Engineer: The surface this antibody Fv covers is a patch of strands and neighbouring loops on a phage tail assembly protein from an unclassified Sphingomonas.

The target is: MKTTTFTLQSAISAASTIVHEAGTVIIIRQPKAGELRGLSTNPLIQGDYTALETLAPRITQPRLEKQHIAEMDPADLTQLHLEVLDFLLPSAAKQALSPTE

The starting design is: VH: DVQLQESGPSLVKPSQTLSLTCSVTGDSITDTFWSWIRKFPGNRLEYMGYVNYKTPPLYNPSLKSRISITRDTSKNQYYLDLNSVTTEDTATYYCANFEFDYWGQGTLVTVSA VL: DIVLTQSPATLSVTPGNSVSLSCRASQSIYDDLHWYQQKSHESPRLLIKFADELESGIPSRFSGSGSGTDFTLSINSVETEDFGMYFCQQNYNLLVTFGGGTKLEIK

Backbone model:
């Protein structure tokens, strides 16, 4: 099964307790079709917050719960989005979504 | 299909380094995560850690700085080194993929004077 | 560390009867709980992933339930091939932990 990772730049806190320290590795597993149920491809490609918040808990280790995602530094959330895109799109489609657009 | 096979010595003396090899066939280790697990007498399982392609290895804190997990992608192998062993390190050692749906056969390593 | 406590340690059953095995987590792990069978002289075999998802190739007499802290593996109509050790395992965080196991043996 295919995985990817990113490393948190900033700690994530919940209820005034650090849940994940900066430097924590987040492993992201390739979503199976069932894990995409109820989600549209276009919002995920666009980085829609609600779509990412729904998908991420299903495919992350350590699990990023809804309240953890709400507390993520924006740069870390962007990295999460980029890793999800890596799973959703073939190489040619990834180039079409390049930031130079 | 993916197959994993552990190899190494079956007997190690206290204070020595236990070194094991996991040979992987049917898949490349280049872009994925690979784990070591051990089972003690009495059937307790302990996750030892993983190695991957992108980040430093993860090690169980209970093993402190005694453990090293490394890989050689040209041989499609990954390795366990456990330093300063004691009789408490006697166990069956398994290699496994990240999802734990493929396991090696297991190799019993006895630490005895 | 997340501690998984399995009970009972040993469960004796007559083939044909049904059993339930318990796994309790020291904190909520949502559904990040997986079940394995290990027979004598074999490697562990994945049975159930994410609390209730039956692994491909596993007989339908196996099922899992629970979420949060309390989880159950159920075996309907135990067969002689089912005797052995059963382990739960969590992957809620990076450091994976296993339960202490339940030995299923013939009564």
């Amino acid at each position: 099964m295919k995985t990817t990772t990113f490393t948190l730049q900033s700690a994530i806190s919940a209820a005034s307790t650090i849940v994940h320290e900066a430097g924590t590795v987040i492993i992201i597993r390739q979503p199976k079709a069932g894990e995409l149920r109820g989600l549209s491809t276009n919002p995920l490609i666009q980085g829609d917050y609600t779509a990412l918040e729904t998908l991420a808990p299903r495919i992350t280790q350590p699990r990023l719960e809804k309240q953890h995602i709400a507390e993520m530094d924006p740069a870390d959330l962007t990295q999460l989005h980029l890793e999800v895109l890596d799973f959703l799109l073939p190489s040619a489609a990834k180039q079409a979504l390049s930031p130079t657009e | 299909d993916v197959q994993l096979q552990e190899s190494g010595p079956s007997l190690v003396k206290p204070s020595q380094t236990l070194s094991l090899t996991c040979s992987v066939t049917g898949d490349s280790i280049t872009d994925t995560f690979w784990s070591w697990i051990r089972k003690f007498p009495g059937n307790r399982l302990e996750y030892m850690g993983y190695v991957n392609y992108k980040t430093p290895p993860l090690y169980n804190p209970s093993l402190k700085s005694r453990i090293s997990i490394t890989r050689d992608t040209s041989k499609n192998q990954y390795y366990l080194d456990l330093n300063s062993v004691t009789t408490e390190d006697t166990a069956t050692y398994y290699c496994a993929n990240f999802e734990f749906d493929y396991w090696g056969q297991g190799t019993l390593v006895t630490v005895s004077a | 560390d997340i501690v998984l406590t399995q009970s009972p340690a040993t469960l004796s059953v007559t083939p044909g009867n049904s059993v339930s095995l318990s796994c309790r987590a020291s904190q909520s792990i949502y559904d990040d709980l997986h079940w394995y069978q290990q027979k004598s002289h074999e490697s562990p075999r994945l049975l159930i992933k994410f609390a209730d998802e039956l692994e491909s190739g596993i007989p339908s007499r196996f099922s899992g339930s629970g979420s949060g802290t309390d989880f159950t593996l159920s075996i309907n109509s135990v067969e002689t091939e089912d005797f052995g050790m059963y382990f739960c395992q969590q992957n809620y965080n990076l450091l994976v932990t296993f339960g202490g196991g339940t030995k299923l043996e013939i009564k």

Analyst: Everything I describe, structures and outcomes alike, is a model's prediction, plausible but untested by measurement. Numbering is sequential along each chain; H: and L: mark the heavy and light chains, and target residues have no prefix. The heavy chain covers strand residues T5, V25 and I27, while the light chain mainly meets the loop from Q61 to E65.

Engineer: H:F33 rests on T5 and I27, H:Y50 grazes V25 and I27, and H:F98 contacts T3, I27 and Q61. What happens to binding with H:F33R, H:Y50L and H:F98Y?

Analyst: Predicted binding gets much weaker, and no reliable pose emerges. Charge or extra polarity beside hydrophobic I27 may be costly, though the three effects can't be separated.

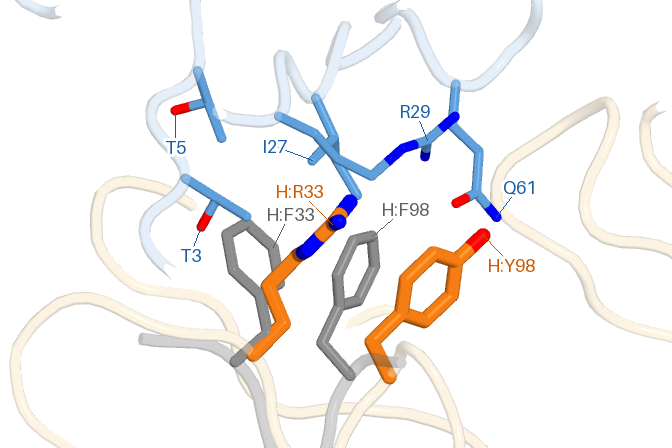
H:F33R and H:F98Y are overlaid on the earlier pose near T5, I27 and Q61, with old side chains gray, new ones orange and target residues blue. These views use one predicted model apiece and draw its polar contacts as dashes; the text follows the consensus of the predictions, so the two can differ.

Engineer: L:N91 shares Q61 with H:F98. Does a candidate with H:F98Y and L:N91T bind more tightly than the starting design?

Analyst: No, far less tightly in the prediction, and its placement is uncertain. Tyrosine's added hydroxyl may fit poorly near I27, but it isn't the only change.

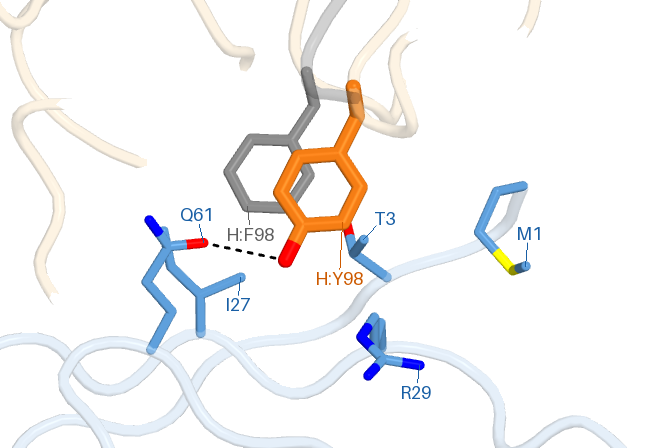
H:F98Y is shown with T3, I27, R29 and Q61.

Engineer: Can you tell me whether H:F33Y, H:F98A and H:E99V improve or worsen binding? They replace both phenylalanines on I27 and a glutamate touching M1.

Analyst: They worsen predicted binding greatly, leaving no dependable pose. Alanine probably leaves a gap where the ring sits.

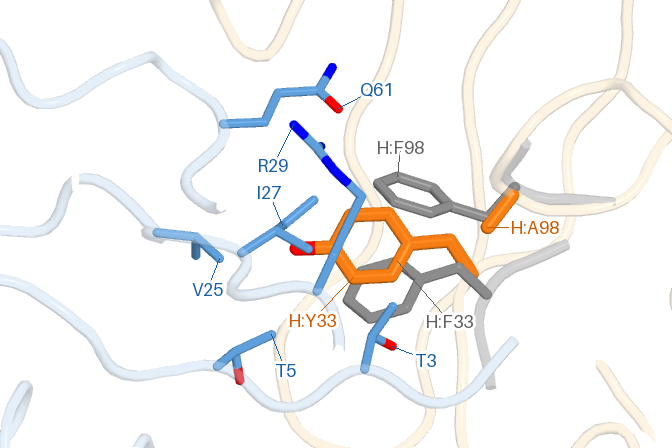
H:F33Y and H:F98A are overlaid on the earlier pose near T3, T5 and I27.

Engineer: H:Y50 only brushes V25 and I27, while L:D31 forms a salt bridge with R63. Is binding worse or better with H:Y50F and L:D31S?

Analyst: Much worse, most likely; the model can't place this candidate. Serine can't replace the charge pairing with R63, though the lost tyrosine hydroxyl could also matter.

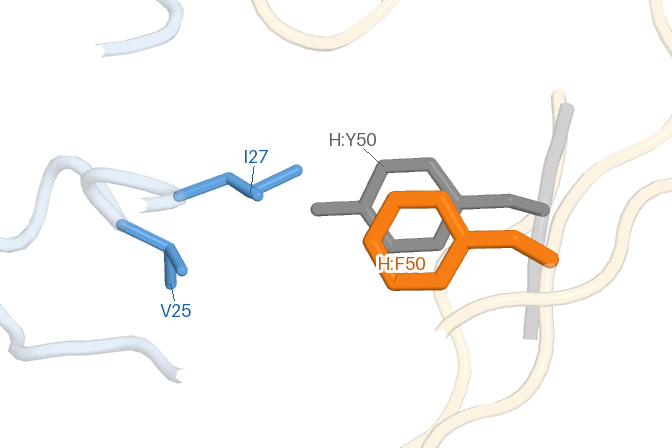
H:Y50F is shown beside V25 and I27.

Engineer: What happens if we go with H:F33D and H:F98W, again replacing the rings on I27?

Analyst: Computed binding drops sharply, with no trustworthy pose. Burying a carboxylate is expensive, and tryptophan may be too bulky here.

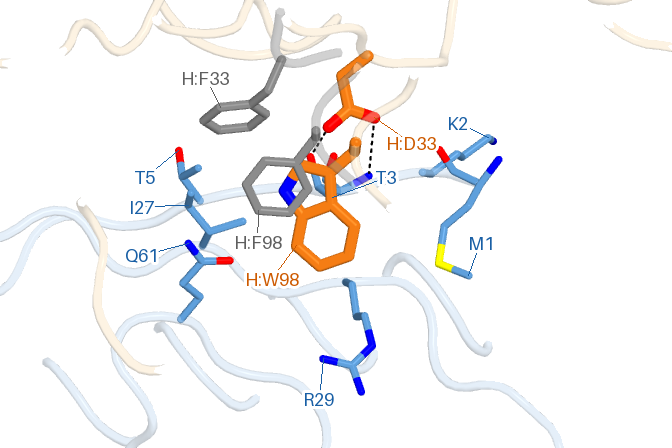
H:F33D and H:F98W appear with T3, T5, I27 and Q61.

Engineer: Does L:N91S alone, changing the asparagine against Q61, give tighter binding than the start?

Analyst: Yes, predicted binding is tighter, making this the best design so far. Serine only skims Q61, and L:Y92 stops packing against E65. Those losses don't explain the gain; perhaps a smaller side chain relieves crowding.

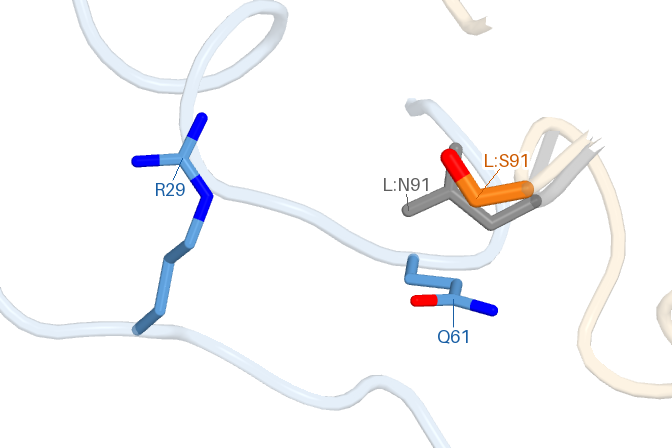
L:N91S is shown with R29 and Q61.

Engineer: Building on that, do H:T55D, L:S91R and L:N93R improve or worsen binding? H:T55 touches V25, L:S91 skims Q61, and the L:N93 backbone hydrogen-bonds to Q61.

Analyst: They worsen it severely in the model, which finds no convincing pose. Three new charges at uncharged contacts may be hard to accommodate.

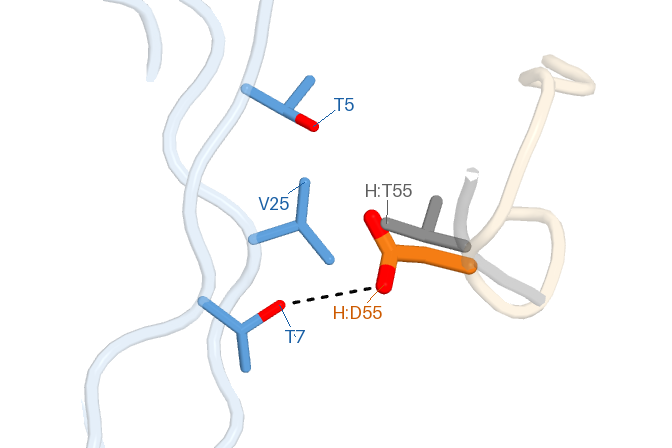
H:T55D is drawn near T5, T7 and V25.

Engineer: L:Y30 lies against R63 and E65, hydrogen-bonding to the latter, and L:F50 leans on R29. Is binding worse or better with L:Y30K and L:F50E?

Analyst: Far worse, the prediction says, and the pose is unresolved. Although both new charges look complementary, they may not make up for the lost aromatic packing.

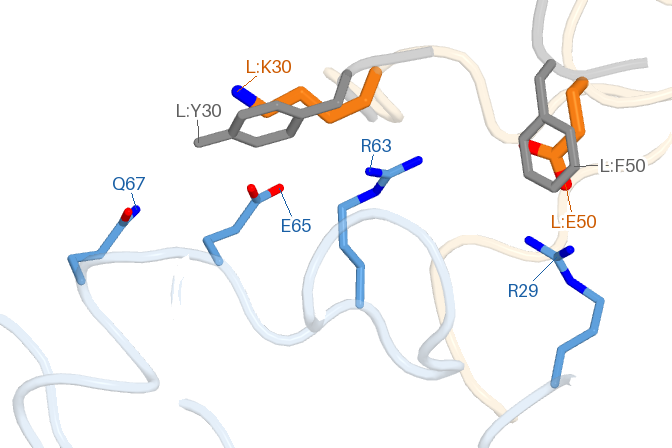
L:Y30K and L:F50E appear with R29, R63 and E65.

Engineer: L:S91 sits by Q61, while L:Y92 packs against R63, pairs with its backbone and hydrogen-bonds to E65. What happens with L:S91Y and L:Y92L?

Analyst: Binding is expected to get much weaker. With no clear pose, I can only suggest crowding near Q61 or loss of the ring over R63.

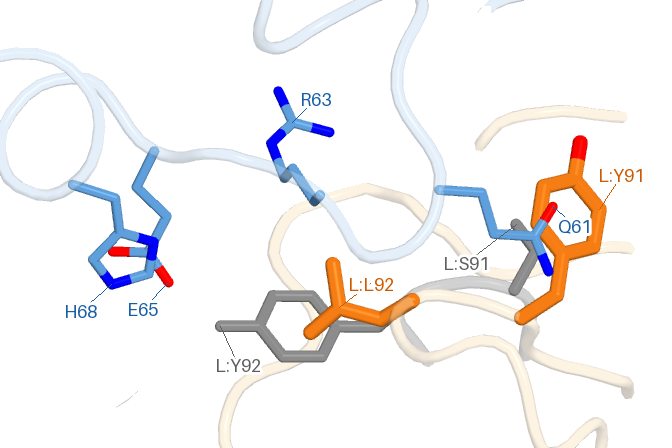
L:S91Y and L:Y92L are overlaid on the earlier pose near Q61, R63 and E65.

Engineer: H:F33 currently rests on I27. Does the H:F33D candidate bind more tightly than the best design so far?

Analyst: No, far less tightly, as modelled. The pose shifts, and the aspartate hydrogen-bonds with T3 and, through its backbone, M1. H:Y50 moves onto I27, but L:F50 loses R29 and L:L94 loses V25. This single mutation suggests that new polar contacts can't replace the ring's hydrophobic packing.

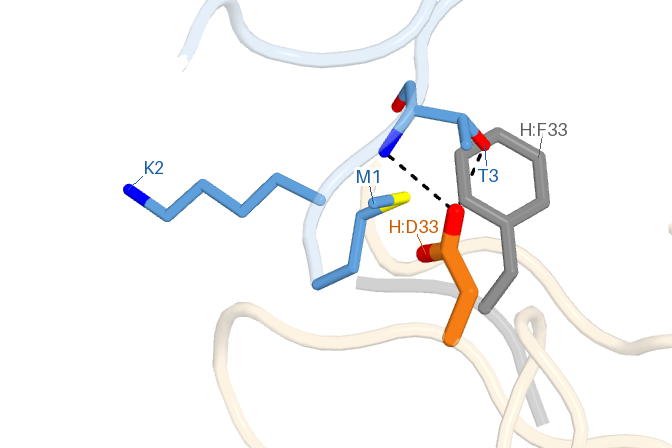
H:F33D is shown with M1, K2 and T3, the old binder overlaid on the new pose.

Engineer: Can you tell me whether L:Y30E, replacing the ring against R63 and E65, improves or worsens binding?

Analyst: It worsens predicted binding greatly, and no pose is credible. Glutamate gives up the flat packing surface and probably repels E65.

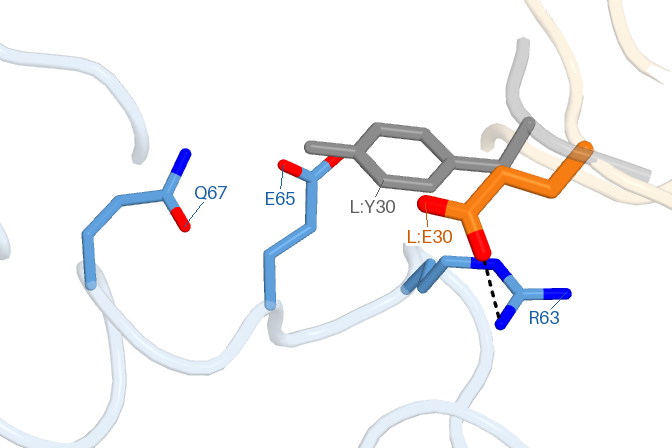
L:Y30E is drawn with R63, E65 and Q67.

Engineer: H:F98 contacts T3, I27 and Q61, and L:L94 contacts V25, I27, Q61 and P62. Is binding worse or better with H:F98V and L:L94I?

Analyst: Much worse, most likely, with no reliable computed pose. Both replacements stay hydrophobic but branch close to the backbone, so shape or reach may be the problem.

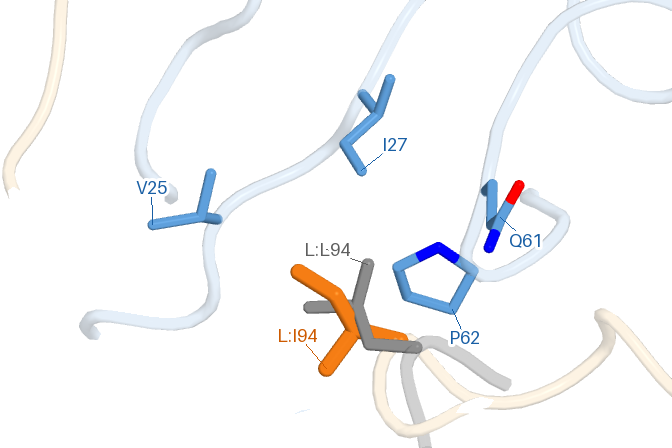
L:L94I appears with V25, I27, Q61 and P62.

Engineer: H:Y53 has no stable target contact, and L:F50 leans on R29. What happens with H:Y53W and L:F50K?

Analyst: Predicted binding improves, and both mutations carry forward. Tryptophan reaches T4, while lysine sits near the like charges of R29 and R63, and L:L94 loses Q61. The added packing may outweigh the repulsion, but neither mutation is tested alone.

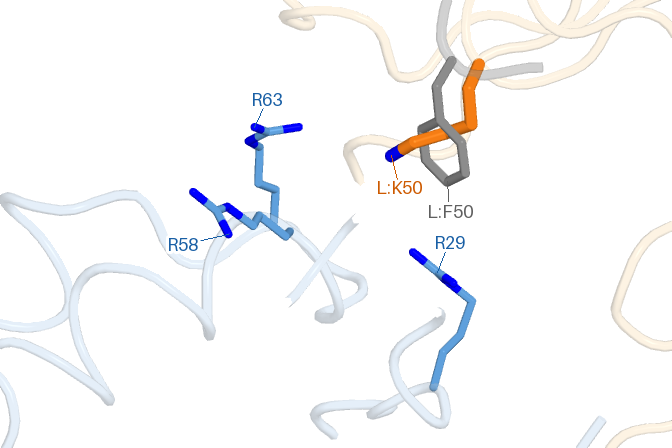
L:F50K is shown with R29, R58 and R63.

Engineer: With H:W53 on T4 and L:S91 skimming Q61, do H:W53D and L:S91T give tighter binding than the best design so far?

Analyst: No, predicted binding is about the same, so neither is kept. Aspartate leaves T4, threonine still skims Q61, and H:K54 loses T5. New packing may compensate: H:T55 on T5, H:F98 on R29 and L:L94 on Q61.

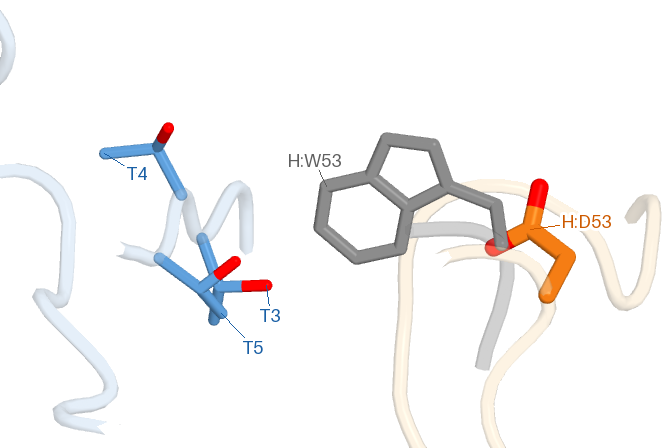
H:W53D is drawn beside T3, T4 and T5.

Engineer: H:D31 makes no lasting contact, while L:L94 touches V25, I27 and P62. Do H:D31N and L:L94K improve or worsen binding?

Analyst: They improve it in the model, and both stay. H:N31 makes a backbone-to-backbone hydrogen bond with T3, while lysine only grazes Q61 and P62. H:T32 also hydrogen-bonds to T3, H:F33 gains V25 and H:E99 gains R29. A closer heavy-chain fit plausibly offsets the lost leucine packing.

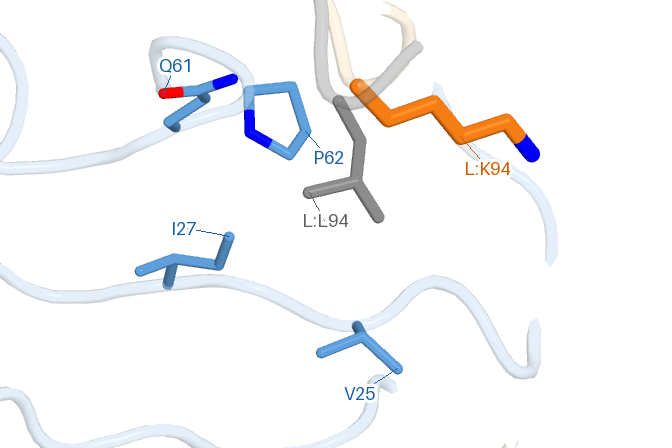
L:L94K appears with V25, I27, Q61 and P62.

Engineer: H:F98 now touches I27 and Q61, L:Y30 still holds R63 and E65, and L:E53 has no consistent partner. Is binding worse or better with H:F98L, L:Y30F and L:E53R?

Analyst: Better, by the prediction, and all three are kept. Leucine fits against T3, I27 and R29. Phenylalanine keeps the packing on R63 and E65 without the hydrogen bond, and arginine forms a salt bridge with E35 on a helix. Like-charge pairings of L:K49 with K32 and L:K50 with R29 disappear. Better charge matching may contribute, though the credit can't be divided.

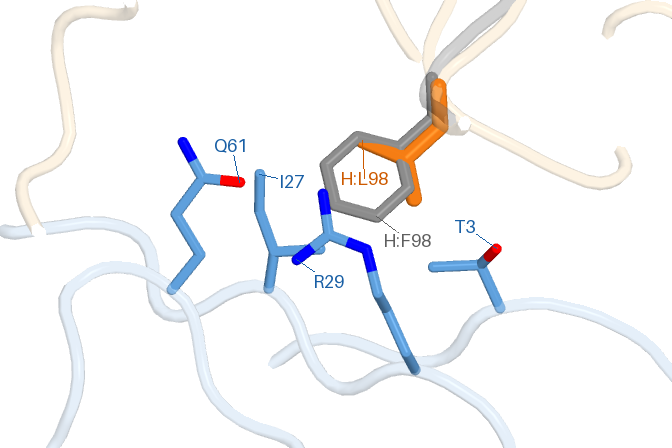
H:F98L is shown with T3, I27, R29 and Q61.

Engineer: H:D27 lacks a steady contact, H:F33 now spans T3, T5, V25 and I27, and L:S91 skims Q61. What happens with H:D27W, H:F33N and L:S91L?

Analyst: Modelled binding gets much weaker, and the pose becomes uncertain. Losing the central ring is a likely cause, and leucine may crowd Q61.

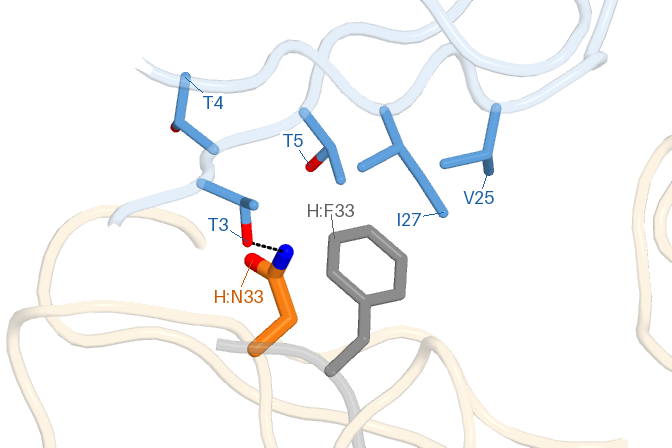
H:F33N is drawn with T3, T5, V25 and I27.

Engineer: Which design is best overall?

Analyst: The one carrying H:D31N, H:Y53W, H:F98L, L:Y30F, L:F50K, L:E53R, L:N91S and L:L94K. It is predicted to bind far better than the start, with a confidently modelled interface.

Its sequence is: VH: DVQLQESGPSLVKPSQTLSLTCSVTGDSITNTFWSWIRKFPGNRLEYMGYVNWKTPPLYNPSLKSRISITRDTSKNQYYLDLNSVTTEDTATYYCANLEFDYWGQGTLVTVSA VL: DIVLTQSPATLSVTPGNSVSLSCRASQSIFDDLHWYQQKSHESPRLLIKKADRLESGIPSRFSGSGSGTDFTLSINSVETEDFGMYFCQQSYNKLVTFGGGTKLEIK

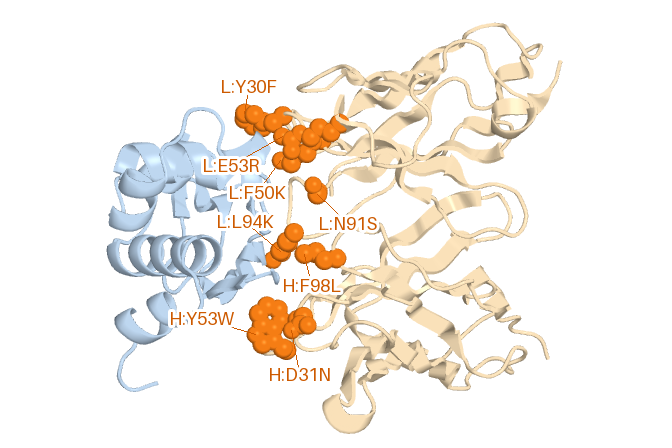
The final complex shows the target in pale blue and the binder in pale orange, with side chains that differ from the start as orange spheres.

Engineer: So what does this target want from a binder?

Analyst: The predictions favor hydrophobic cover around I27, from the ring of H:F33 and from leucine or phenylalanine at H:98. Beside it, H:N31, H:T32 and H:K54 hydrogen-bond to T3 and T5. H:W53 adds packing but appears replaceable.

On the R63 and E65 loop, they favor aromatic rings at L:30 and L:92, acids at L:31 and L:32 to pair with R63, and a small residue such as serine at L:91. Salt bridges from H:E99 to R29 and L:R53 to E35 extend the interface.

The clearest things to avoid are acids in place of the rings at H:33 and L:30. Bulky residues at L:91, and alanine, valine, tyrosine or tryptophan at H:98, also look unfavorable, though that evidence comes only from combined mutations.